# Designing a minibinder against a bacterial GNAT acetyltransferase

Our target is a GNAT family acetyltransferase from Ligilactobacillus saerimneri, or possibly one domain of it. Against it we have a helical minibinder of 94 residues. Nothing here rests on binding measurements: every structure and every outcome is a prediction.

Target sequence: MEMVVNPKLNRSELITFFDSAGWDKENIENLRKGLKKSHVIAAFEEGKLVGLVRAISDYATTAYIQDLLVLPEYEDSQLGADLIRHSVRYFDSLNHIAVLSARADDKTDRFFRYLGFDKEQDIGYGAYVLR

Starting binder: SEELSDEEIEEVLEEYAEMLREIMPRPISDEDMEELLEIMRKKLKEGKYTATPEEREIILRILRAMFGDDQDDDDVDDMFNFIKYLRDKVRARN

In silico complex, binder last:
Amino acid sequence: MEMVVNPKLNRSELITFFDSAGWDKENIENLRKGLKKSHVIAAFEEGKLVGLVRAISDYATTAYIQDLLVLPEYEDSQLGADLIRHSVRYFDSLNHIAVLSARADDKTDRFFRYLGFDKEQDIGYGAYVLR
Amino acid sequence: SEELSDEEIEEVLEEYAEMLREIMPRPISDEDMEELLEIMRKKLKEGKYTATPEEREIILRILRAMFGDDQDDDDVDDMFNFIKYLRDKVRARN
């Protein structure tokens, strides 16, 4: 398993990645644009993209983890956790690192607590989302 | 390994157009789509996935219409990776 920082991920590779996972592809071009302006760690197995994590940061004060995407066959592995750990280590000098998860279930909560994250309300922060 | 049948080639081209329409932020004319598909049909028939200089200019123009002015030669080359991916999917199905 090879991890690459800020790899060049072309459109066909993202299409292949989403296809192999059965994910909706309509937002791939927006993801591609976002990847170009983000800190990205991607995991490859035998040349195949199998996971990525994307963080948005000013590299001075904060980082926000916006995407953690892992192929379904790797969901029971340490891949997701390892991607987050690599990303977090890169930003350990910042004021804070945060994630807004797409899912708010017990499994997601346990995953991030295992990695050392706290819920915002437990440490005196509030979170507000405009839809 | 085997050459694609004419039916399989049309199946690949239909999926190619469908996936492009799914991801493109800017619709393109039917004429531009057909022009792109003709280039790709030729490549599928020949089994050679490289652009001539003339084909490269056409593909780049269409990519910019589809995705915006920030498309470059790497994006052109990647369109062949895309059609090859779909070719392999169709082969595996048939």

The site lies near the target's N-terminus. Helices supply Arg11, Ser12, Ile15, Thr16, Asp19, Glu29, Asn30, Arg32 and Lys33, and loops add Lys8, Asn10, Asp24, Lys25 and Glu26. It is a largely polar, charged surface, and the binder faces it with helices 1, 3 and 4 and neighbouring loops. We make each design by mutating the running best, then compare the two.

## K89A

We begin with K89A in helix 4, which is inferior by the score. The binder's Lys89 forms a salt bridge with the target's Asp19. Alanine has neither the charge nor the reach for that, and the complex can no longer be modelled with confidence. The bridge probably helps hold the binder in place.

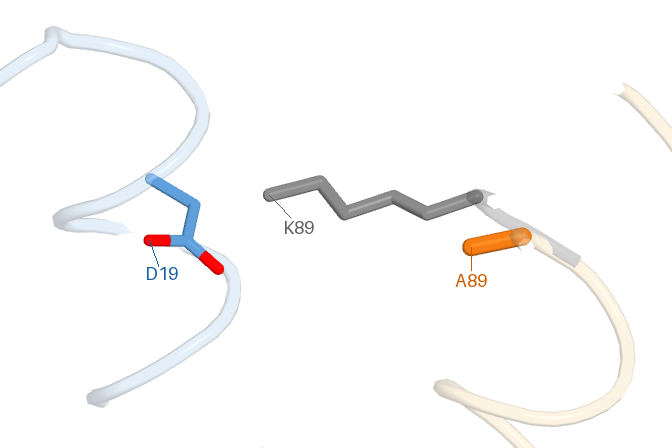
K89A beside the target's Asp19, with the old side chain in gray, the new one in orange and the target in blue. The close-ups each come from a single predicted structure, whose polar contacts are dashed; the description keeps to bonds found in a majority of the models.

## E22R

With E22R in helix 1, the score is essentially unchanged, so we keep the starting design. The binder's Glu22 rests against the target's Lys25 and Glu26, close to the like charge of Asp24. Arginine still touches Glu26 but now sits near the positive Lys25, perhaps trading one repulsion for another.

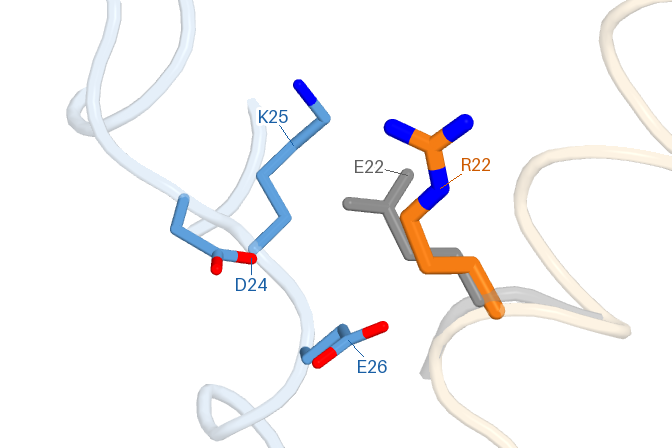
E22R with the target's Asp24, Lys25 and Glu26.

## R26K

R26K, in the loop after helix 1, outperforms the start in silico and becomes the running best. Neither side chain makes a lasting contact with the target, and both are positive, so the contacts do not explain this gain.

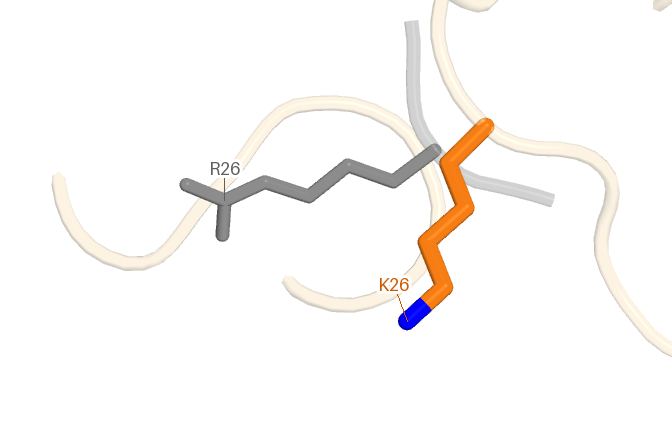
R26K, with no target residue near enough to draw.

## P25Y and D74S

The pair P25Y and D74S underperforms badly in silico. The binder's loop residue Pro25 lies against the target's Glu29, while Asp74 in helix 4 pairs with the target's Lys8. Tyrosine adds bulk and frees the backbone, and serine removes a charge. No reliable pose emerges, and either mutation could be responsible.

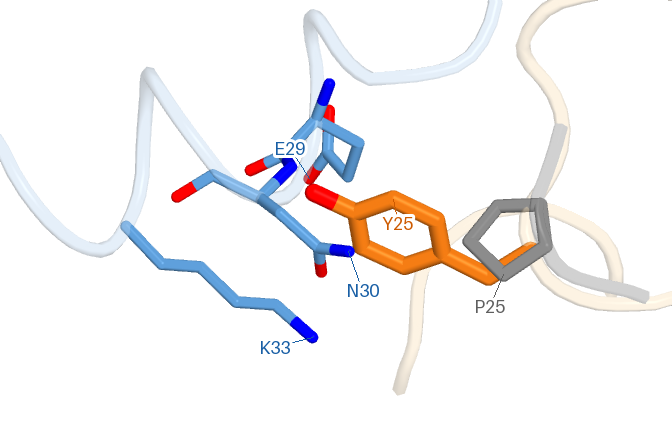
P25Y laid onto the earlier pose, with the target's Glu29, Asn30 and Lys33.

## E22V, F67A and D78N

Together, E22V, F67A and D78N are far inferior by the score, and the binder's placement becomes uncertain. In the running best, Glu22 hydrogen-bonds to the backbone of the target's Lys25, and Phe67 in helix 3 leans on the target's Arg11 and Glu29.

Now look at the binder's Asp78, in helix 4. It nestles against the target's Asn10 and Ser12, hydrogen-bonding to the backbone of Arg11 and Ser12 and to the Ser12 side chain. A short carboxylate suits exposed backbone NH groups, and neutral asparagine may serve less well. But we also lose a phenyl ring and Glu22's hydrogen-bonding group, so the cause stays open.

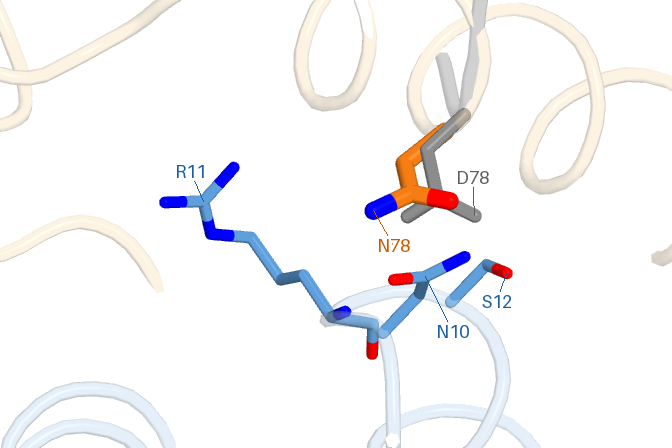
D78N laid onto the earlier pose, with the target's Asn10, Arg11 and Ser12.

## D74E, D78H and F82N

Combining D74E, D78H and F82N in helix 4 gives a design that underperforms by a wide margin in silico. Glutamate keeps the charge facing the target's Lys8, but histidine replaces the Asp78 carboxylate, and asparagine removes the hydrophobic contact between the binder's Phe82 and the target's Ile15. Either loss might explain why no dependable complex is predicted.

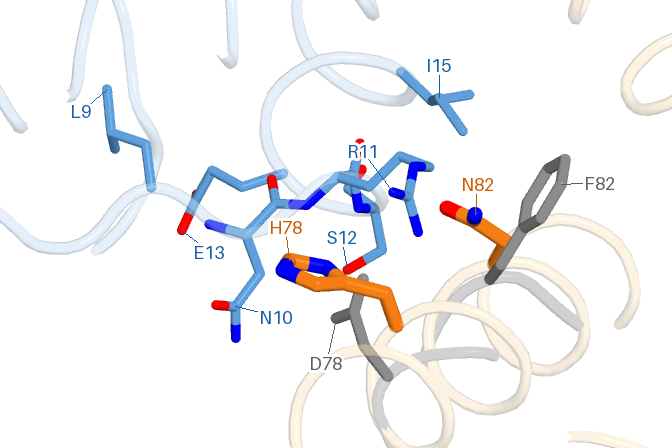
D78H and F82N laid onto the earlier pose, with target residues including Arg11, Ser12 and Ile15.

## E22M, D78I and F82Y

E22M, D78I and F82Y make a design that is greatly inferior by the score. Methionine and isoleucine cannot reproduce the hydrogen bonds of the acids they replace, and tyrosine brings a hydroxyl to the ring beside the target's Ile15. The pose is again unreliable. Asp78 is a recurring suspect, although these designs never change it alone.

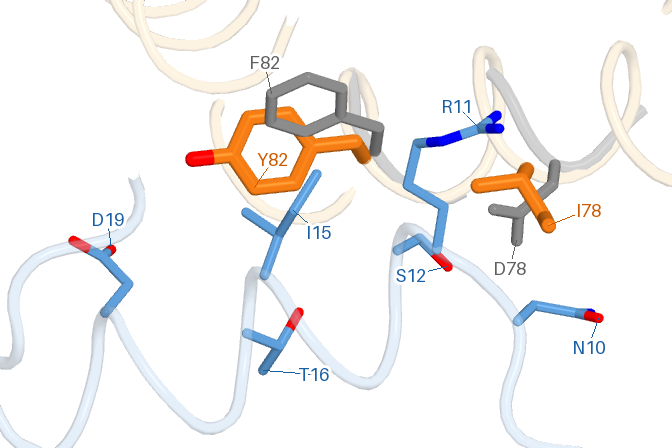
D78I and F82Y overlaid on the earlier pose, with target residues including Ser12, Ile15 and Asp19.

## E22Q, F67L and D75H

In silico, E22Q with F67L and D75H underperforms severely. Glutamine neutralises position 22, and leucine offers less surface to the target's Arg11 and Glu29. Histidine replaces an acid in helix 4 that only grazes the target's Arg11 and Arg32. The prediction settles on no clear pose even with Asp78 intact, so something among these three matters too.

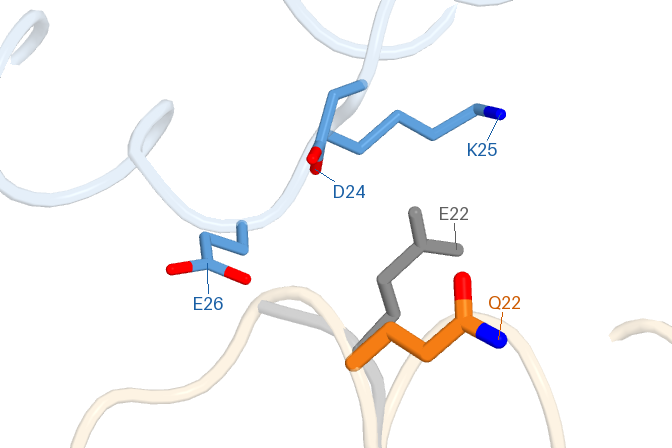
E22Q laid onto the earlier pose, with the target's Asp24, Lys25 and Glu26.

## E22P and D74E

The design carrying E22P and D74E is inferior by the score. The binder's Glu74 keeps the salt bridge to the target's Lys8 and also lies along that side chain. Pro22 touches the target's Glu26 but gives up the contact with Lys25, including the backbone hydrogen bond. Proline also tends to disturb helices, making it the likelier culprit.

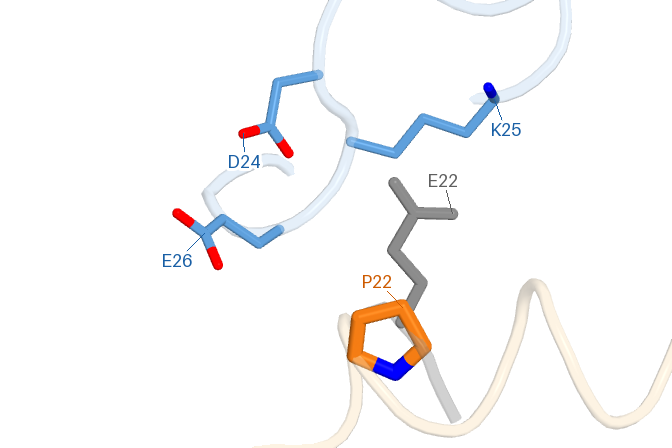
E22P with the target's Asp24, Lys25 and Glu26.

## D78E, N81L and F82R

D78E, N81L and F82R, all in helix 4, are markedly inferior by the score and yield no trustworthy pose. Glutamate keeps the charge of Asp78 but may overshoot its hydrogen-bond partners. Leucine replaces an asparagine that just brushes the target's Ser12, and arginine puts a charge where phenylalanine met the target's Ile15. We cannot separate these effects.

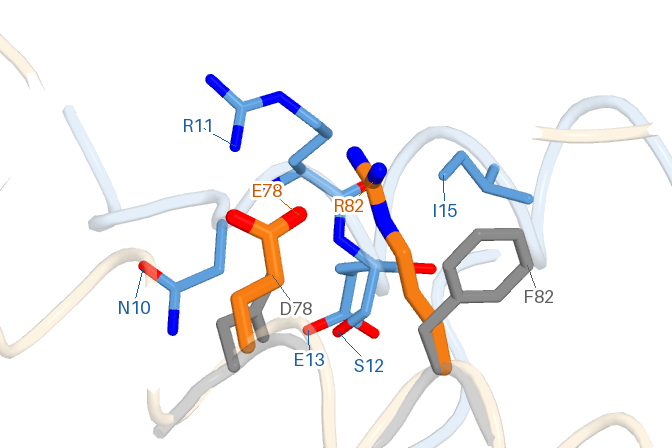
D78E and F82R overlaid on the earlier pose, with target residues including Arg11, Ser12 and Ile15.

## E22R, with Lys26 present

We return to E22R, now on the background containing R26K, and it underperforms in silico. Arg22 forms salt bridges with the target's Asp24 and Glu26, and the binder's Met19 gains contact with the target's Ile15. Losing the hydrogen bond to the target's Lys25 backbone may offset this. Salt bridges that look attractive do not guarantee a better design.

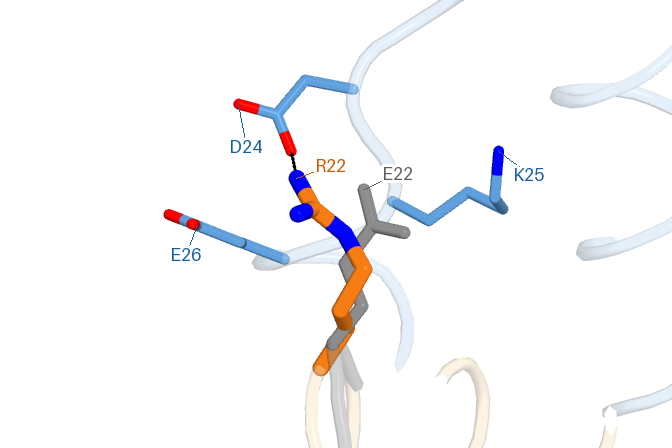
E22R with the target's Asp24, Lys25 and Glu26.

## E22K, P25L and F82I

E22K, P25L and F82I together outperform the running best by a wide margin in silico, and we carry all three forward. Lys22 only skims the target's Glu26, but the acid near Asp24 is gone. Leu25 preserves the contact with the target's Glu29, and Ile82 fits against both Ser12 and Ile15.

The neighbours rearrange too. The binder's Met19 and Tyr85 reach the target's Ile15 and its Asp75 pairs with Arg11, while its Ile23 leaves both target residues. A snugger hydrophobic cluster around Ile15 is a plausible reason, though no single mutation can take the credit.

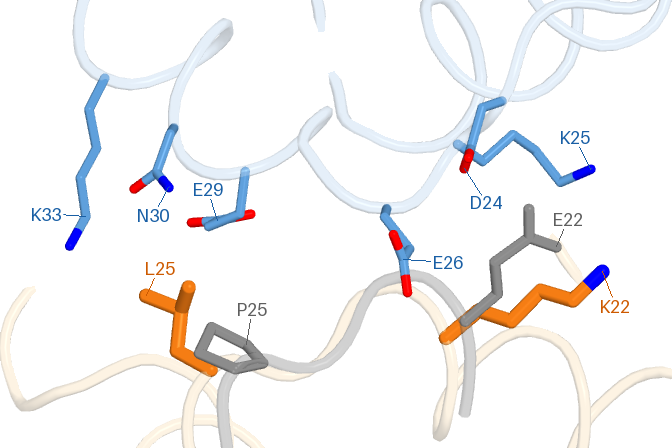
E22K and P25L, with target residues including Asp24, Glu26 and Glu29.

## K89R

The conservative mutation K89R is inferior by the score. Arginine keeps the salt bridge to the target's Asp19, and the binder's Ile82 gains contact with the target's Arg11. The contacts offer no clear reason for the decline, but positive charge alone is evidently not the whole story.

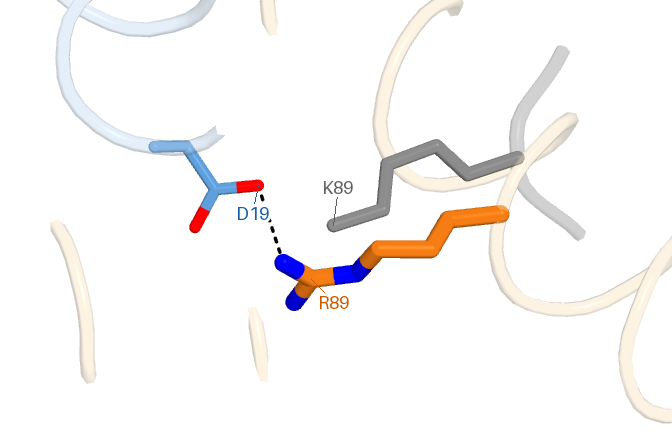
K89R with the target's Asp19.

## L63I

L63I in helix 3 scores about level with the running best and is not kept. Leucine makes glancing contact with the target's Arg11, and isoleucine makes none that persists. Elsewhere, the binder's Asp70 and Phe67 backbone engage the target's Lys33, and Ile23 regains Arg11 as Asp75 loses its bridge there. These shifts may simply balance.

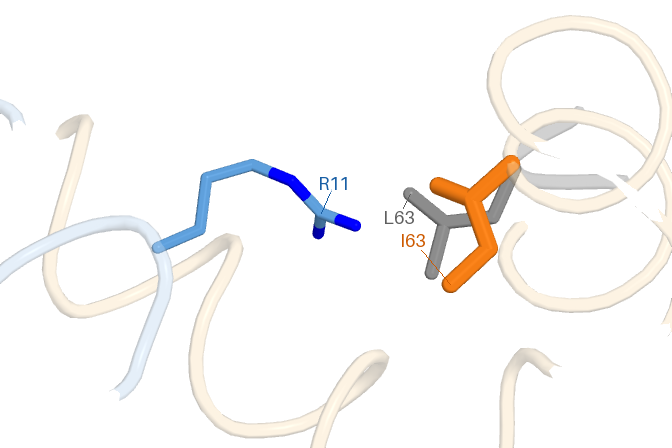
L63I with the target's Arg11.

## D74E and M79E

D74E with M79E, both in helix 4, is superior by the score and becomes the running best. Glu74 again bridges to the target's Lys8 and rests along it. Met79 had no stable partner, whereas Glu79 takes over from the binder's Asp75 in pairing with the target's Arg11.

The binder's Asp70 gains a salt bridge to the target's Lys33, its Phe67 backbone hydrogen-bonds to that lysine, and its Gln71 bonds to Glu29. Its Met19 leaves the target's Lys25. Long acids appear to suit this basic patch, but the gain belongs to the pair.

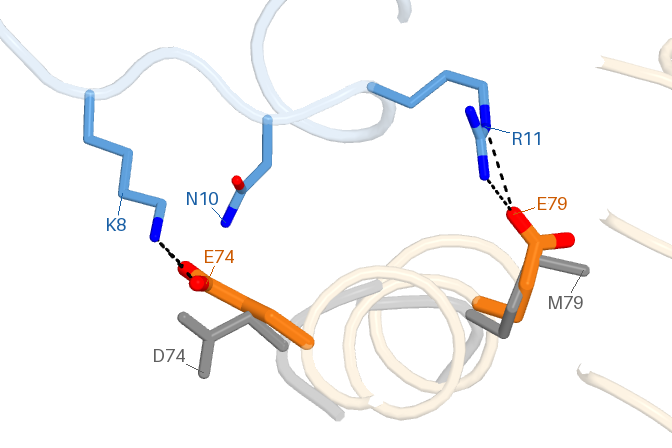
D74E and M79E with the target's Lys8, Asn10 and Arg11.

## M19I

M19I in helix 1 makes no real difference to the score, so methionine stays. Isoleucine keeps the contact with the target's Ile15 and adds Lys25, which the binder's Lys22 now touches too, while Gln71 loses its bond to the target's Glu29. Either medium-sized hydrophobic side chain seems to fit.

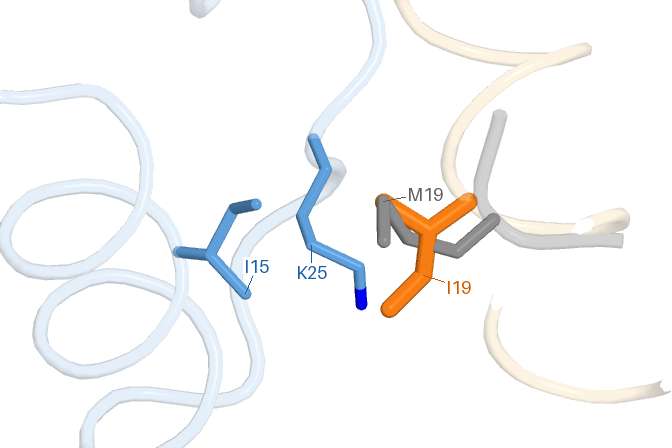
M19I with the target's Ile15 and Lys25.

## M19W

At the same position, M19W underperforms in silico. Tryptophan spreads over the target's Ile15, Asp19 and Lys25, but the binder's Tyr85 loses contact with Ile15. The large ring may crowd a cluster that methionine and isoleucine fit comfortably.

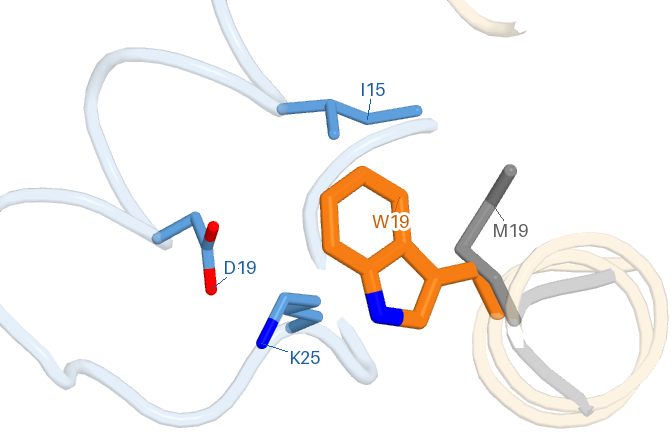
M19W with the target's Ile15, Asp19 and Lys25.

## L25K and Q71F

The loop mutations L25K and Q71F are inferior by the score. Lys25 on the binder gives up leucine's contact with the target's Glu29 and lands near the like-charged Lys33. Phe71 lies against the target's Arg11 but cannot make glutamine's hydrogen bonds to Arg11 and Glu29. The binder's bonds to Lys33 also disappear. Helix 1 picks up contacts, apparently too little to compensate.

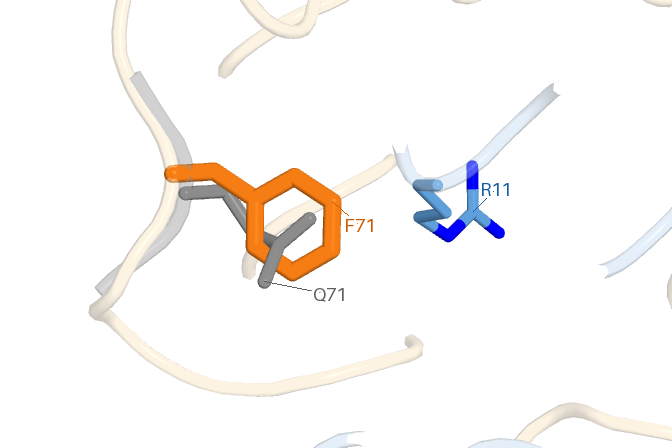
Q71F with the target's Arg11, the old binder laid onto the new pose.

## E79W

E79W underperforms heavily in silico. Tryptophan rests on the target's Arg11 where glutamate formed a salt bridge. The binder's Asp75 resumes pairing with Arg11 and helix 1 adds contacts, but the bonds to the target's Lys33 and the Gln71 bond to Glu29 vanish. This single mutation suggests that an acid suits position 79 much better than a bulky ring.

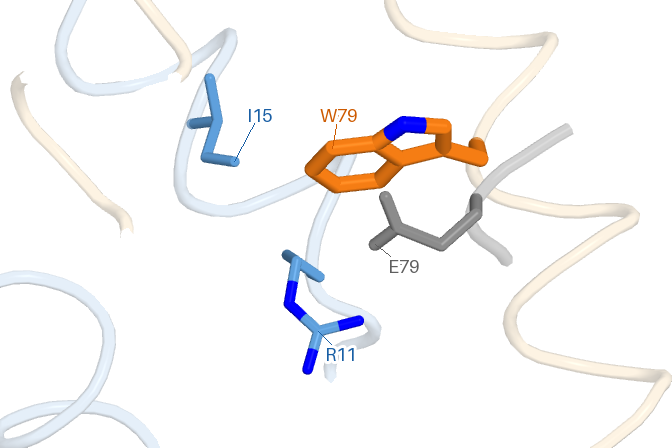
E79W with the target's Arg11 and Ile15.

## The overall best design

The best design carries E22K, P25L, R26K, D74E, M79E and F82I. It is far superior to the start by the score, and its interface is predicted with confidence.

Final binder: SEELSDEEIEEVLEEYAEMLRKIMLKPISDEDMEELLEIMRKKLKEGKYTATPEEREIILRILRAMFGDDQDDEDVDDEFNIIKYLRDKVRARN

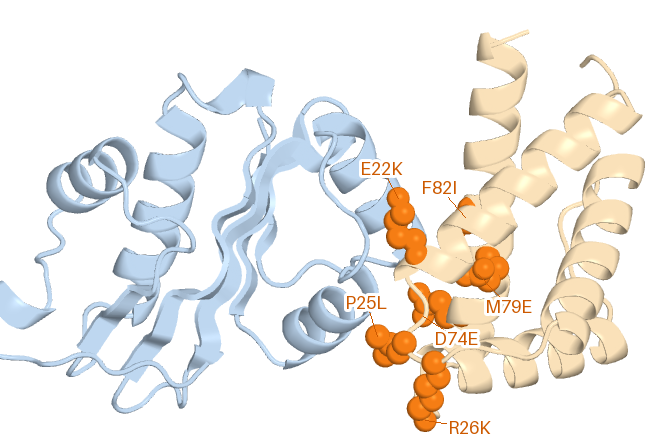
The final complex, with the target in pale blue, the binder in pale orange and the side chains changed from the start as orange spheres.

## What this target wants

The predictions favor an acidic face on the binder's helix 4: Glu74 for the target's Lys8, Asp75 for Arg32, Glu79 for Arg11, and Asp78 for the backbone at Arg11 and Ser12. Every design replacing Asp78 fares much worse, though always with other mutations present. Further along, the binder's Lys89 is preferred to alanine or arginine opposite the target's Asp19.

Around the target's Ile15, they favor moderate hydrophobic side chains: methionine or isoleucine at binder position 19 and isoleucine at 82, beside Tyr85, which also hydrogen-bonds to Asp19. Near the target's Glu29 and Lys33, the best design uses Leu25, Phe67, Asp70 and Gln71. Its Lys22 and Lys26 have no clear contact role.

The predictions argue against tryptophan at binder positions 19 and 79, and give no support to arginine at 22. More tentatively, they warn against proline at 22, a positive charge at 25, and losing the Phe67 ring or the hydrogen bonds of Gln71.